# Mutating an antibody against a FeoA-like domain

The surface this antibody covers is mostly β-strand, with adjoining loops, and it mixes exposed hydrophobic side chains with charged ones. It belongs to the ferrous iron transporter FeoA-like domain-containing protein of Candidatus Izimaplasma.

Target sequence: MNITDLNKFDKAVIVAFNGIGKEFRSRLMDMGIYENAHVVLLNKLSFGSLYLIEVDDIEICMRKADAIKIEVQK

Starting antibody Fv: VH: QVQLVESGGGVVQPGRSLRLSCAASGFTFSNYEMHWVRQAPGKGLEWVALISYTGGRQYYSDSVKGRFTISRDNSKNTLYLQLKSLRPDDTAVYYCVGNDPDRPGIGLDHWGQGTLVTVSS VL: DIQMTQSPSSLSASIGDRVTITCRASRHIINALNWYQHKPGRAPKLLIYEATSLEAGVPSRFSGSGSGTDFTFTISSLQPEDFATYYCQQGLRAPYAFGGGTKVDIK

Here is the predicted structure of the unmutated complex.
């Protein structure tokens, strides 16, 4: 499952990054976001086109196209 | 038909406790994020607390944090608010409120009629 | 926490007037801004969500605009049933703070 499969306030653990662009992956790593990081889905916005997540006390807003690339496990 | 019916309000002395209940019907309660919102006499709306659809995550306003506990029993379609260490400024009508999980970006769209809590010495 | 500043706190208007209420967020909230109508003795009613989207069954004279930190709510032609207090609320993240409210009275 990926981030877009979560319901609001679901908790999950990042298990993989699938087809993610090098620049986006590098930005996540610079923020300390990697496999085994704990995520909470805080909100879905703009009719499901934007996803607000919390990862280790960092809030990140991303487009659906990027959120799909982050594989998680509940 | 969606219904949310609050109960458990009343008059209590400062420092006492009270438990509010909200009975839900007409929708799948276990899928809904639930909230409490209150309005003190002559004041505006104040968001109080929320609980996630599973009950696993709770958030509180600073004004009630540490004193109030939100909880839910999905088998009974019931939302609760435990009010402890009550103060006169907790006097308000308390609304049970639901948020439809299938409509992202939707605000608080299902409201009960409210129950009055009066805290007076 | 995100604070919401709503103005004016009250206004008086005649039937048919254009009414405008503003709401400012202390931080960028994208479009996560809701507007509610609250009449005495009744539960609040959601009118507008995501800043501009009209809830089902809400008359088209109600509208919202804005993004980021500055938002506007408009009644294009005030009707007798529109006497109420109106609230904005940020819906980005908890705590989901309301604005202070705007009471709309008839002249």

The structures and binding effects described here, however plausible, were computed and not measured. Antibody residues carry H: (heavy chain) or L: (light chain), and target residues have no prefix. Numbering is sequential along each chain.

At the start, the heavy chain lay over Asn7, Lys8, Phe9 and Asp10, with CDR-H3 reaching Lys44 and Phe47. The light chain met Lys8, Asn43, Ser46, Leu52 and Glu59. Each round mutated the best design so far, called the template, and was compared with it.

## Round 1: H:Y53H and L:R93H

This double histidine variant ranked worse. In CDR-H2, H:Tyr53 had packed against and hydrogen-bonded to Asn7 and Asp10, whereas histidine only packed on Asn7. In CDR-L3, L:Arg93 had formed a salt bridge with Glu59, which the shorter, mostly uncharged histidine merely grazed. Either loss could have mattered.

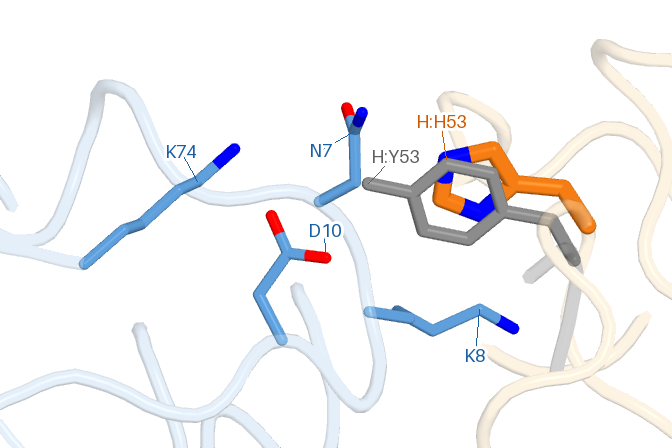
H:Y53H near Asn7, Lys8 and Asp10, with the old side chain gray, the new one orange and target residues blue. These views use one predicted model apiece and draw its polar contacts as dashes; the description keeps to bonds found in a majority of the models.

## Round 2: H:G105V and L:E50K

The pair ranked far worse and yielded no reliable bound structure. H:Gly105 in CDR-H3 had made a backbone-to-backbone hydrogen bond with Lys44, and L:Glu50 in CDR-L2 had bonded to the Ser46 backbone. Valine restricts a loop's flexibility, and lysine cannot accept a hydrogen bond as glutamate does, so both mutations were suspects.

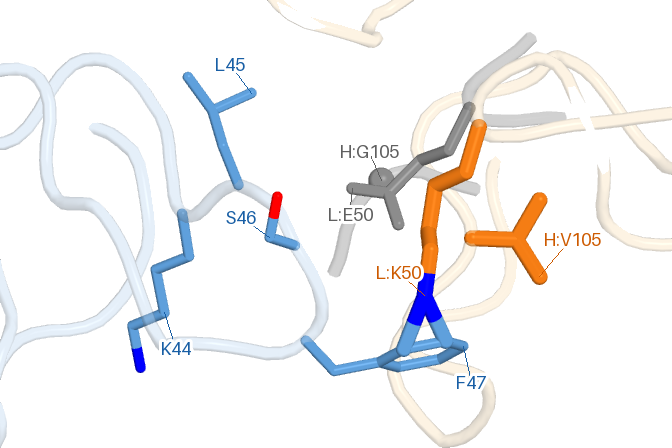
L:E50K and H:G105V beside Lys44, Leu45, Ser46 and Phe47.

## Round 3: H:Y53K and L:L92D

These mutations also ranked far worse, leaving the binding geometry uncertain. L:Leu92 in CDR-L3 had rested on Leu52, a greasy neighbour that would probably suit aspartate poorly. The simultaneous removal of the H:Tyr53 ring and hydroxyl may have contributed.

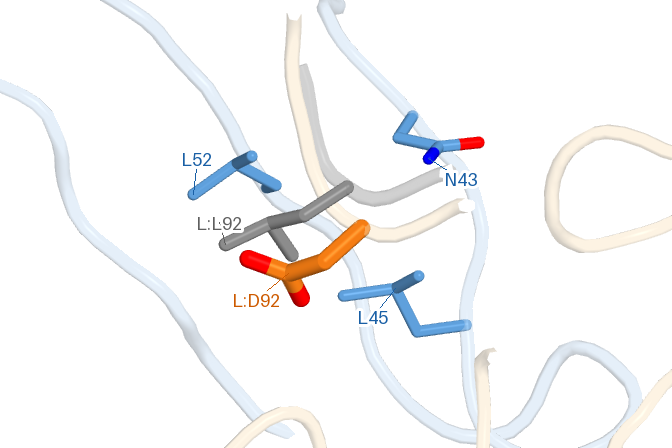
L:L92D with Asn43, Leu45 and Leu52.

## Round 4: H:Y53I

On its own, this mutation weakened the modelled interaction. Isoleucine, which has no polar side-chain group, lost the tyrosine's hydrogen bonds to Asn7 and Asp10 and only brushed Asn7. New packing of H:Arg57 on Lys11 apparently did not compensate in this setting.

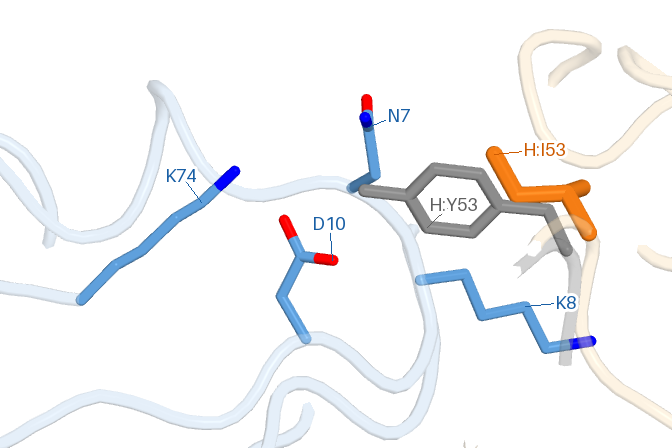
H:Y53I near Asn7, Lys8 and Asp10.

## Round 5: H:S52D and L:R93F

The result ranked worse. H:Asp52 in CDR-H2 packed on Phe9 as serine had, but brought a charge next to that ring. L:Phe93 lay against Leu52 and Glu59 without arginine's salt bridge, suggesting that packing may be a poor substitute for charge pairing here.

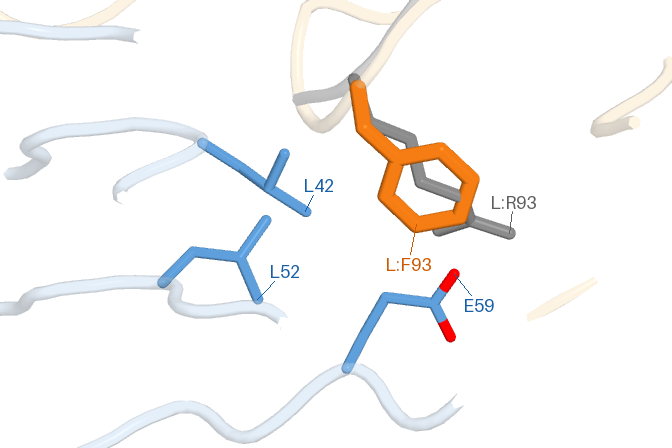
L:R93F with Leu42, Leu52 and Glu59.

## Round 6: L:L92F

The modelled interaction became stronger. Phenylalanine kept leucine's backbone hydrogen bond to Asn43 and its packing on Leu52, and it also reached Leu45. The broader ring probably covered this hydrophobic patch more fully.

Elsewhere, L:Arg27 gained a salt bridge with Glu59, L:Glu50 packed on Phe47 and H:Arg57 on Lys11, while the hydrogen bonds from H:Gly105 to Lys44 and L:Asn31 to Ser46 disappeared. This design became the template.

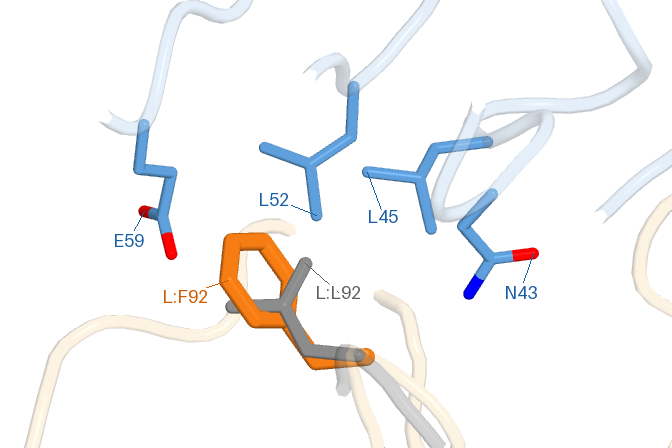
L:L92F with Asn43, Leu45, Leu52 and Glu59.

## Round 7: H:R57Q and H:N99Q

Together these ranked better. H:Arg57 in CDR-H2 had packed on Phe9, Lys11 and Val40, with its positive charge close to that of Lys11. Neutral glutamine kept the Phe9 and Lys11 packing and plausibly relieved the repulsion. H:Gln99 in CDR-H3 only skimmed Lys8, as asparagine had. Neither mutation was tested alone, and both joined the template.

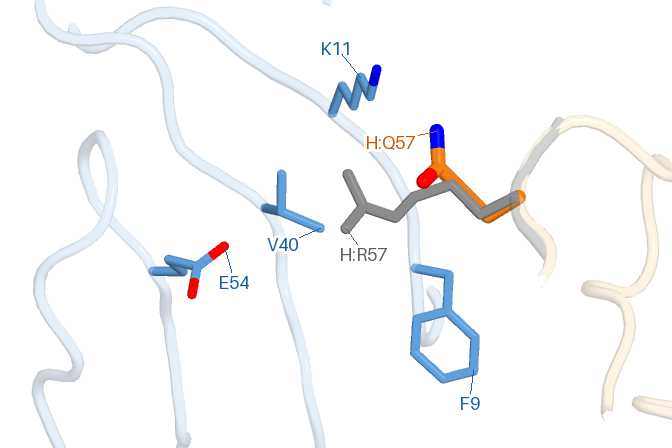
H:R57Q with Phe9, Lys11, Val40 and Glu54.

## Round 8: L:F92G

Removing this side chain made the modelled interaction far weaker. The backbone bond to Asn43 survived, but packing on Leu45 and Leu52 vanished, as did the L:Arg27 salt bridge. This single mutation supported the idea that the side chain's hydrophobic cover mattered.

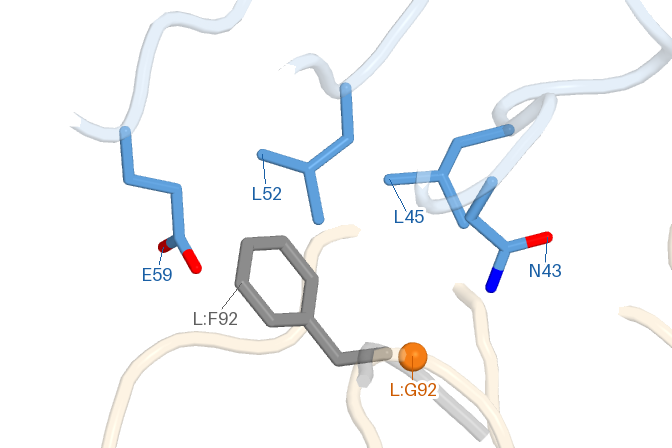
L:F92G with Asn43, Leu45, Leu52 and Glu59.

## Round 9: H:Y53I and L:R93K

This combination ranked worse than the template, in which L:Arg93 now paired with both Glu54 and Glu59. Lysine packed on Leu52 but paired only with Glu59, perhaps because its compact amino group spans less than arginine's guanidinium. H:Ile53 again gave up the tyrosine's hydrogen bonds, so the cost could not be assigned.

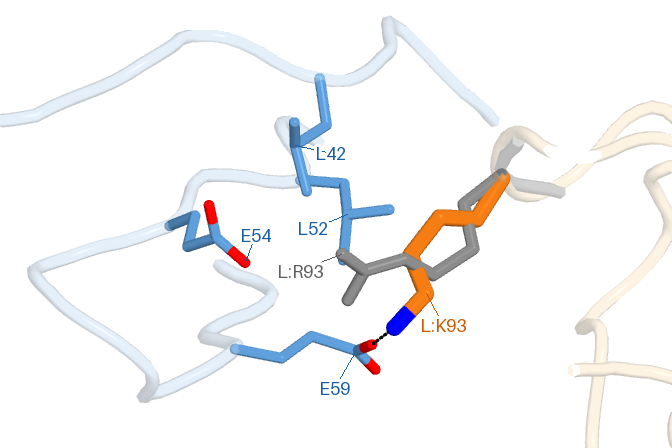
L:R93K with Leu42, Leu52, Glu54 and Glu59.

## Round 10: H:L50I and L:R93Q

Here the modelled interaction weakened greatly. H:Ile50 in CDR-H2 still packed on Phe9, like leucine, while neutral L:Gln93 offered a hydrogen bond to Glu59 in place of arginine's salt bridges. H:Glu33 also lost its salt bridge with Lys8, and new CDR-H3 backbone bonds to that lysine seemingly could not offset the lost charge pairs.

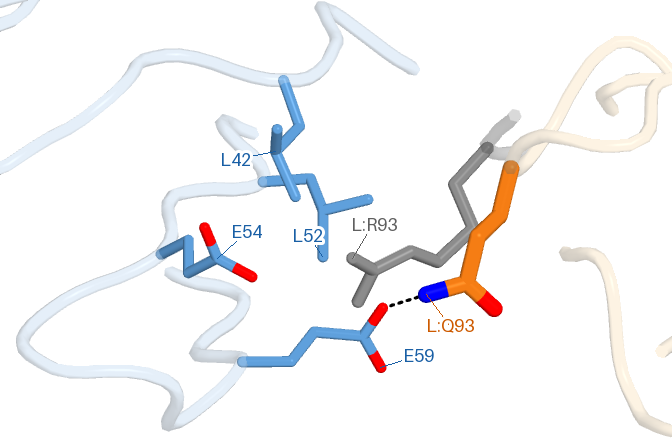
L:R93Q with Leu42, Leu52, Glu54 and Glu59.

## Round 11: L:E50Y and L:F92I

The variant ranked far worse. L:Glu50 had bonded to the backbone of Ser46 and Phe47; tyrosine packed along Leu45, Ser46 and Phe47 but bonded only to Ser46. L:Ile92 reached Leu45 without covering Leu52. The salt bridges from L:Arg27 to Glu59 and L:Arg93 to Glu54 also went, so the damage may have been spread across the light chain.

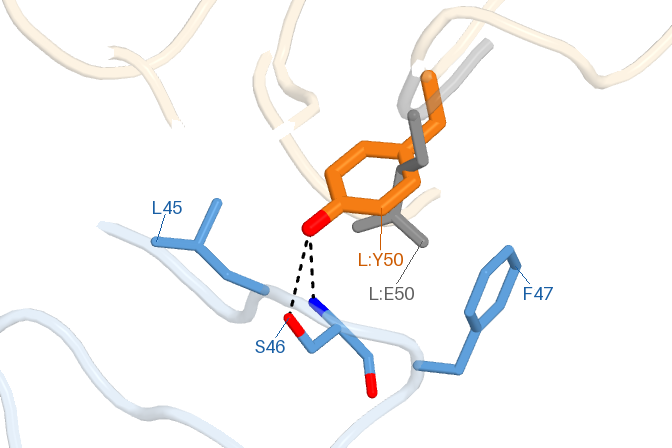
L:E50Y beside Leu45, Ser46 and Phe47.

## Round 12: H:G105F and L:F92L

A weaker modelled interaction followed. H:Phe105 packed on Phe47, where glycine had only grazed Lys44, but L:Glu50 stopped packing on Ser46 and Phe47. Returning to L:Leu92 gave up the Leu45 contact, consistent with the earlier preference for phenylalanine.

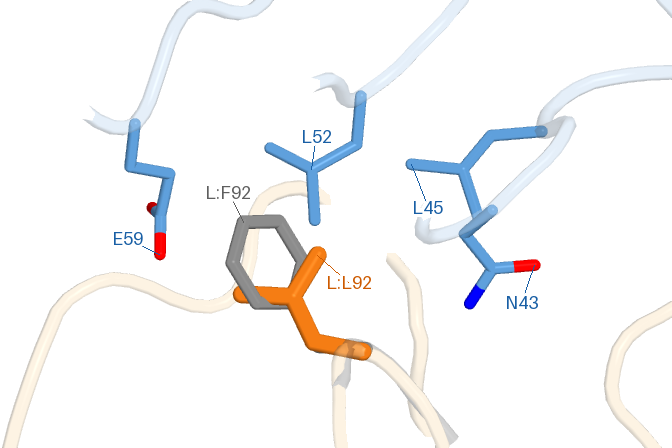
L:F92L with Asn43, Leu45, Leu52 and Glu59.

## Round 13: H:Q57L and L:F92Q

These two ranked far worse. H:Leu57 packed on Phe9 and Lys11 just as glutamine had. L:Gln92 kept Asn43 and Leu45 but lost Leu52, and its polar amide was probably a poor match for the leucines. The L:Arg27 salt bridge and the L:Glu50 bond to Ser46 were lost too.

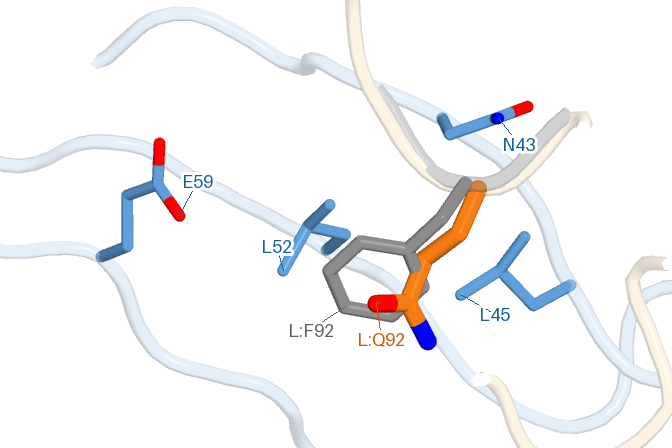
L:F92Q with Asn43, Leu45, Leu52 and Glu59.

## Round 14: H:Q57F and L:Y96W

The ranking stayed about the same, and the template was kept. H:Phe57 packed on Phe9 but not Lys11, and H:Tyr59 left Phe9. In CDR-L3, tryptophan lost the hydrogen bond from L:Tyr96 to Lys8, making only glancing contact with Lys8 and Asn43. The contacts did not explain why these losses were tolerated.

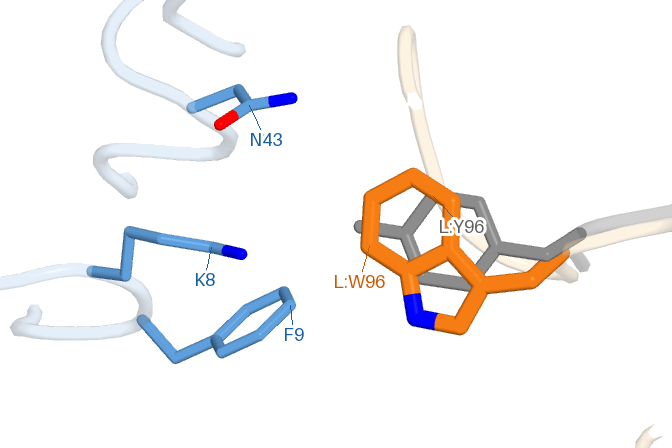
L:Y96W with Lys8, Phe9 and Asn43.

## Round 15: H:Y53L and L:Y96F

Replacing both tyrosines left the modelled interaction much weaker. H:Leu53 packed on Asn7 without bonding to it or Asp10, and L:Phe96 lacked the hydroxyl that had bonded to Lys8. The H:Glu33 salt bridge to Lys8 also broke. Since the previous round had tolerated losing the L:Tyr96 bond, that loss alone was an unlikely explanation.

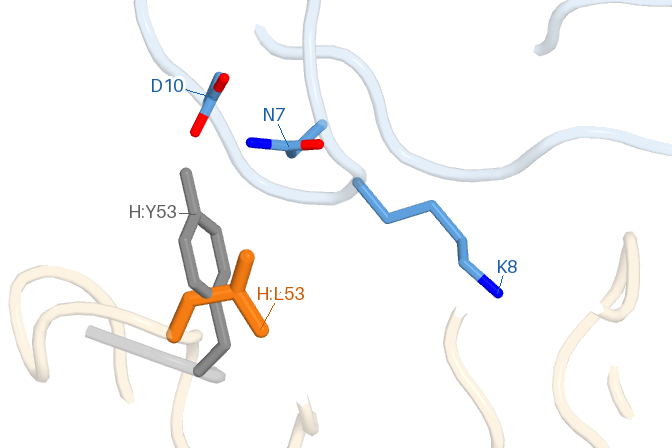
H:Y53L near Asn7, Lys8 and Asp10.

## Round 16: L:E50K and L:Y96K

The two lysines ranked far worse, and no dependable complex emerged. The glutamate had held the backbone of Ser46 and Phe47, and the tyrosine had bonded to Lys8. Positive charges could plausibly disrupt both sites, by removing an acceptor at the first and repelling Lys8 at the second.

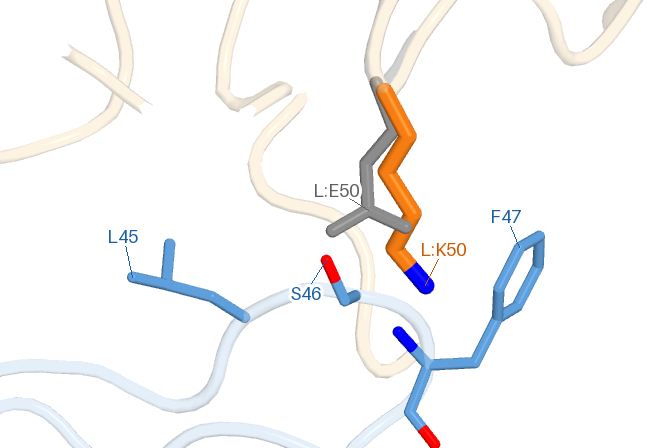
L:E50K beside Leu45, Ser46 and Phe47.

## Round 17: H:Y53I and H:P101Q

This pairing strengthened the modelled interaction. H:Ile53 packed on Asn7 without the tyrosine's hydrogen bonds. In CDR-H3, H:Pro101 had made no stable target contact, and glutamine only brushed Lys8, so the contacts did not account for the gain.

H:Y53I had ranked worse in its earlier settings, which hints that removing proline let the loop settle more favorably, although H:P101Q was never tested alone. Both mutations entered the template.

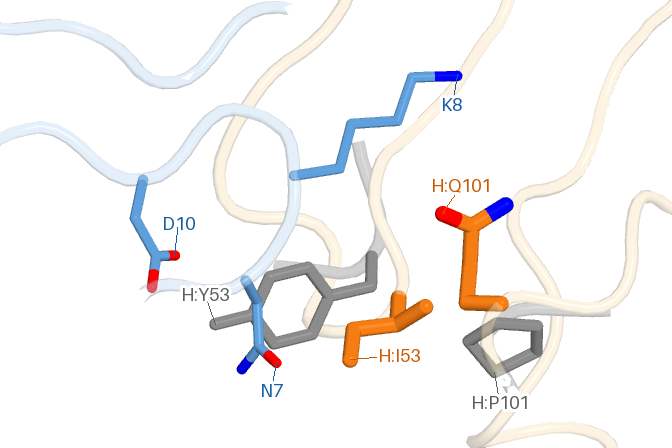
H:Y53I and H:P101Q near Asn7, Lys8 and Asp10.

## Round 18: H:E33Y and L:R27H

The design ranked far worse. In CDR-H1, tyrosine packed on Lys8 and Phe9 and bonded to the Lys8 backbone, but forfeited glutamate's salt bridge. In CDR-L1, histidine made no lasting contact where arginine had paired with Glu59. L:Arg93 lost Glu54 as well, again suggesting that charge pairs were hard to replace.

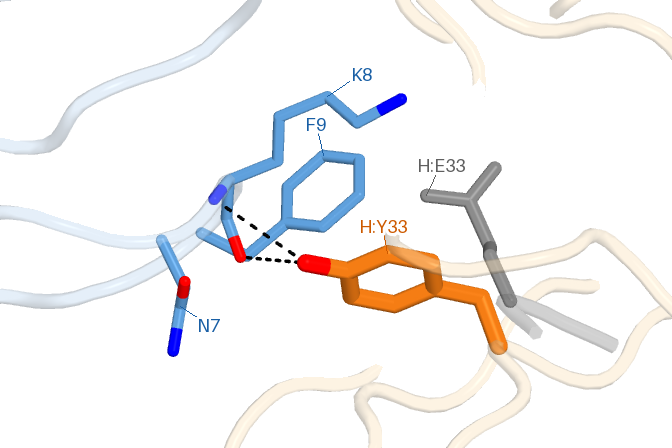
H:E33Y with Asn7, Lys8 and Phe9.

## The resulting design

The best design came from round 17 and carried H:Y53I, H:R57Q, H:N99Q, H:P101Q and L:L92F. It ranked far better than the start, with a confidently predicted interface.

Final Fv: VH: QVQLVESGGGVVQPGRSLRLSCAASGFTFSNYEMHWVRQAPGKGLEWVALISITGGQQYYSDSVKGRFTISRDNSKNTLYLQLKSLRPDDTAVYYCVGQDQDRPGIGLDHWGQGTLVTVSS VL: DIQMTQSPSSLSASIGDRVTITCRASRHIINALNWYQHKPGRAPKLLIYEATSLEAGVPSRFSGSGSGTDFTFTISSLQPEDFATYYCQQGFRAPYAFGGGTKVDIK

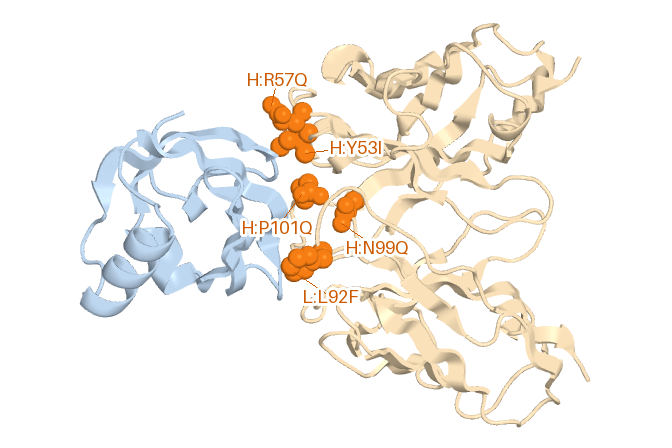
The final complex, with the target pale blue, the antibody pale orange and mutated side chains as orange spheres.

## What this target wants from a binder

The clearest preference in the predictions was for a broad hydrophobic side chain over Leu45 and Leu52. L:Phe92 supplied it while its backbone, like that of L:Gly91, bonded to Asn43. Every design with a smaller or polar replacement ranked lower.

The predictions also favored complementary charges: H:Glu33 against Lys8, L:Arg93 against Glu54 and Glu59, and L:Arg27 against Glu59. The backbone of Ser46 and Phe47 suited an acceptor such as L:Glu50. These preferences came from paired mutations and are less certain.

Phe9 was covered by H:Leu50, H:Ser52, H:Gln57 and H:Tyr59, with a neutral residue at heavy position 57 apparently suiting nearby Lys11. The hydrogen bonds of H:Tyr53 proved dispensable in the design carrying H:Gln101, and that of L:Tyr96 in the one carrying L:Trp96 and H:Phe57.

Overall, the predictions favored keeping the leucine patch covered and the salt bridges intact, while avoiding lysine at light position 50 and positive charge beside Lys8 or Lys11.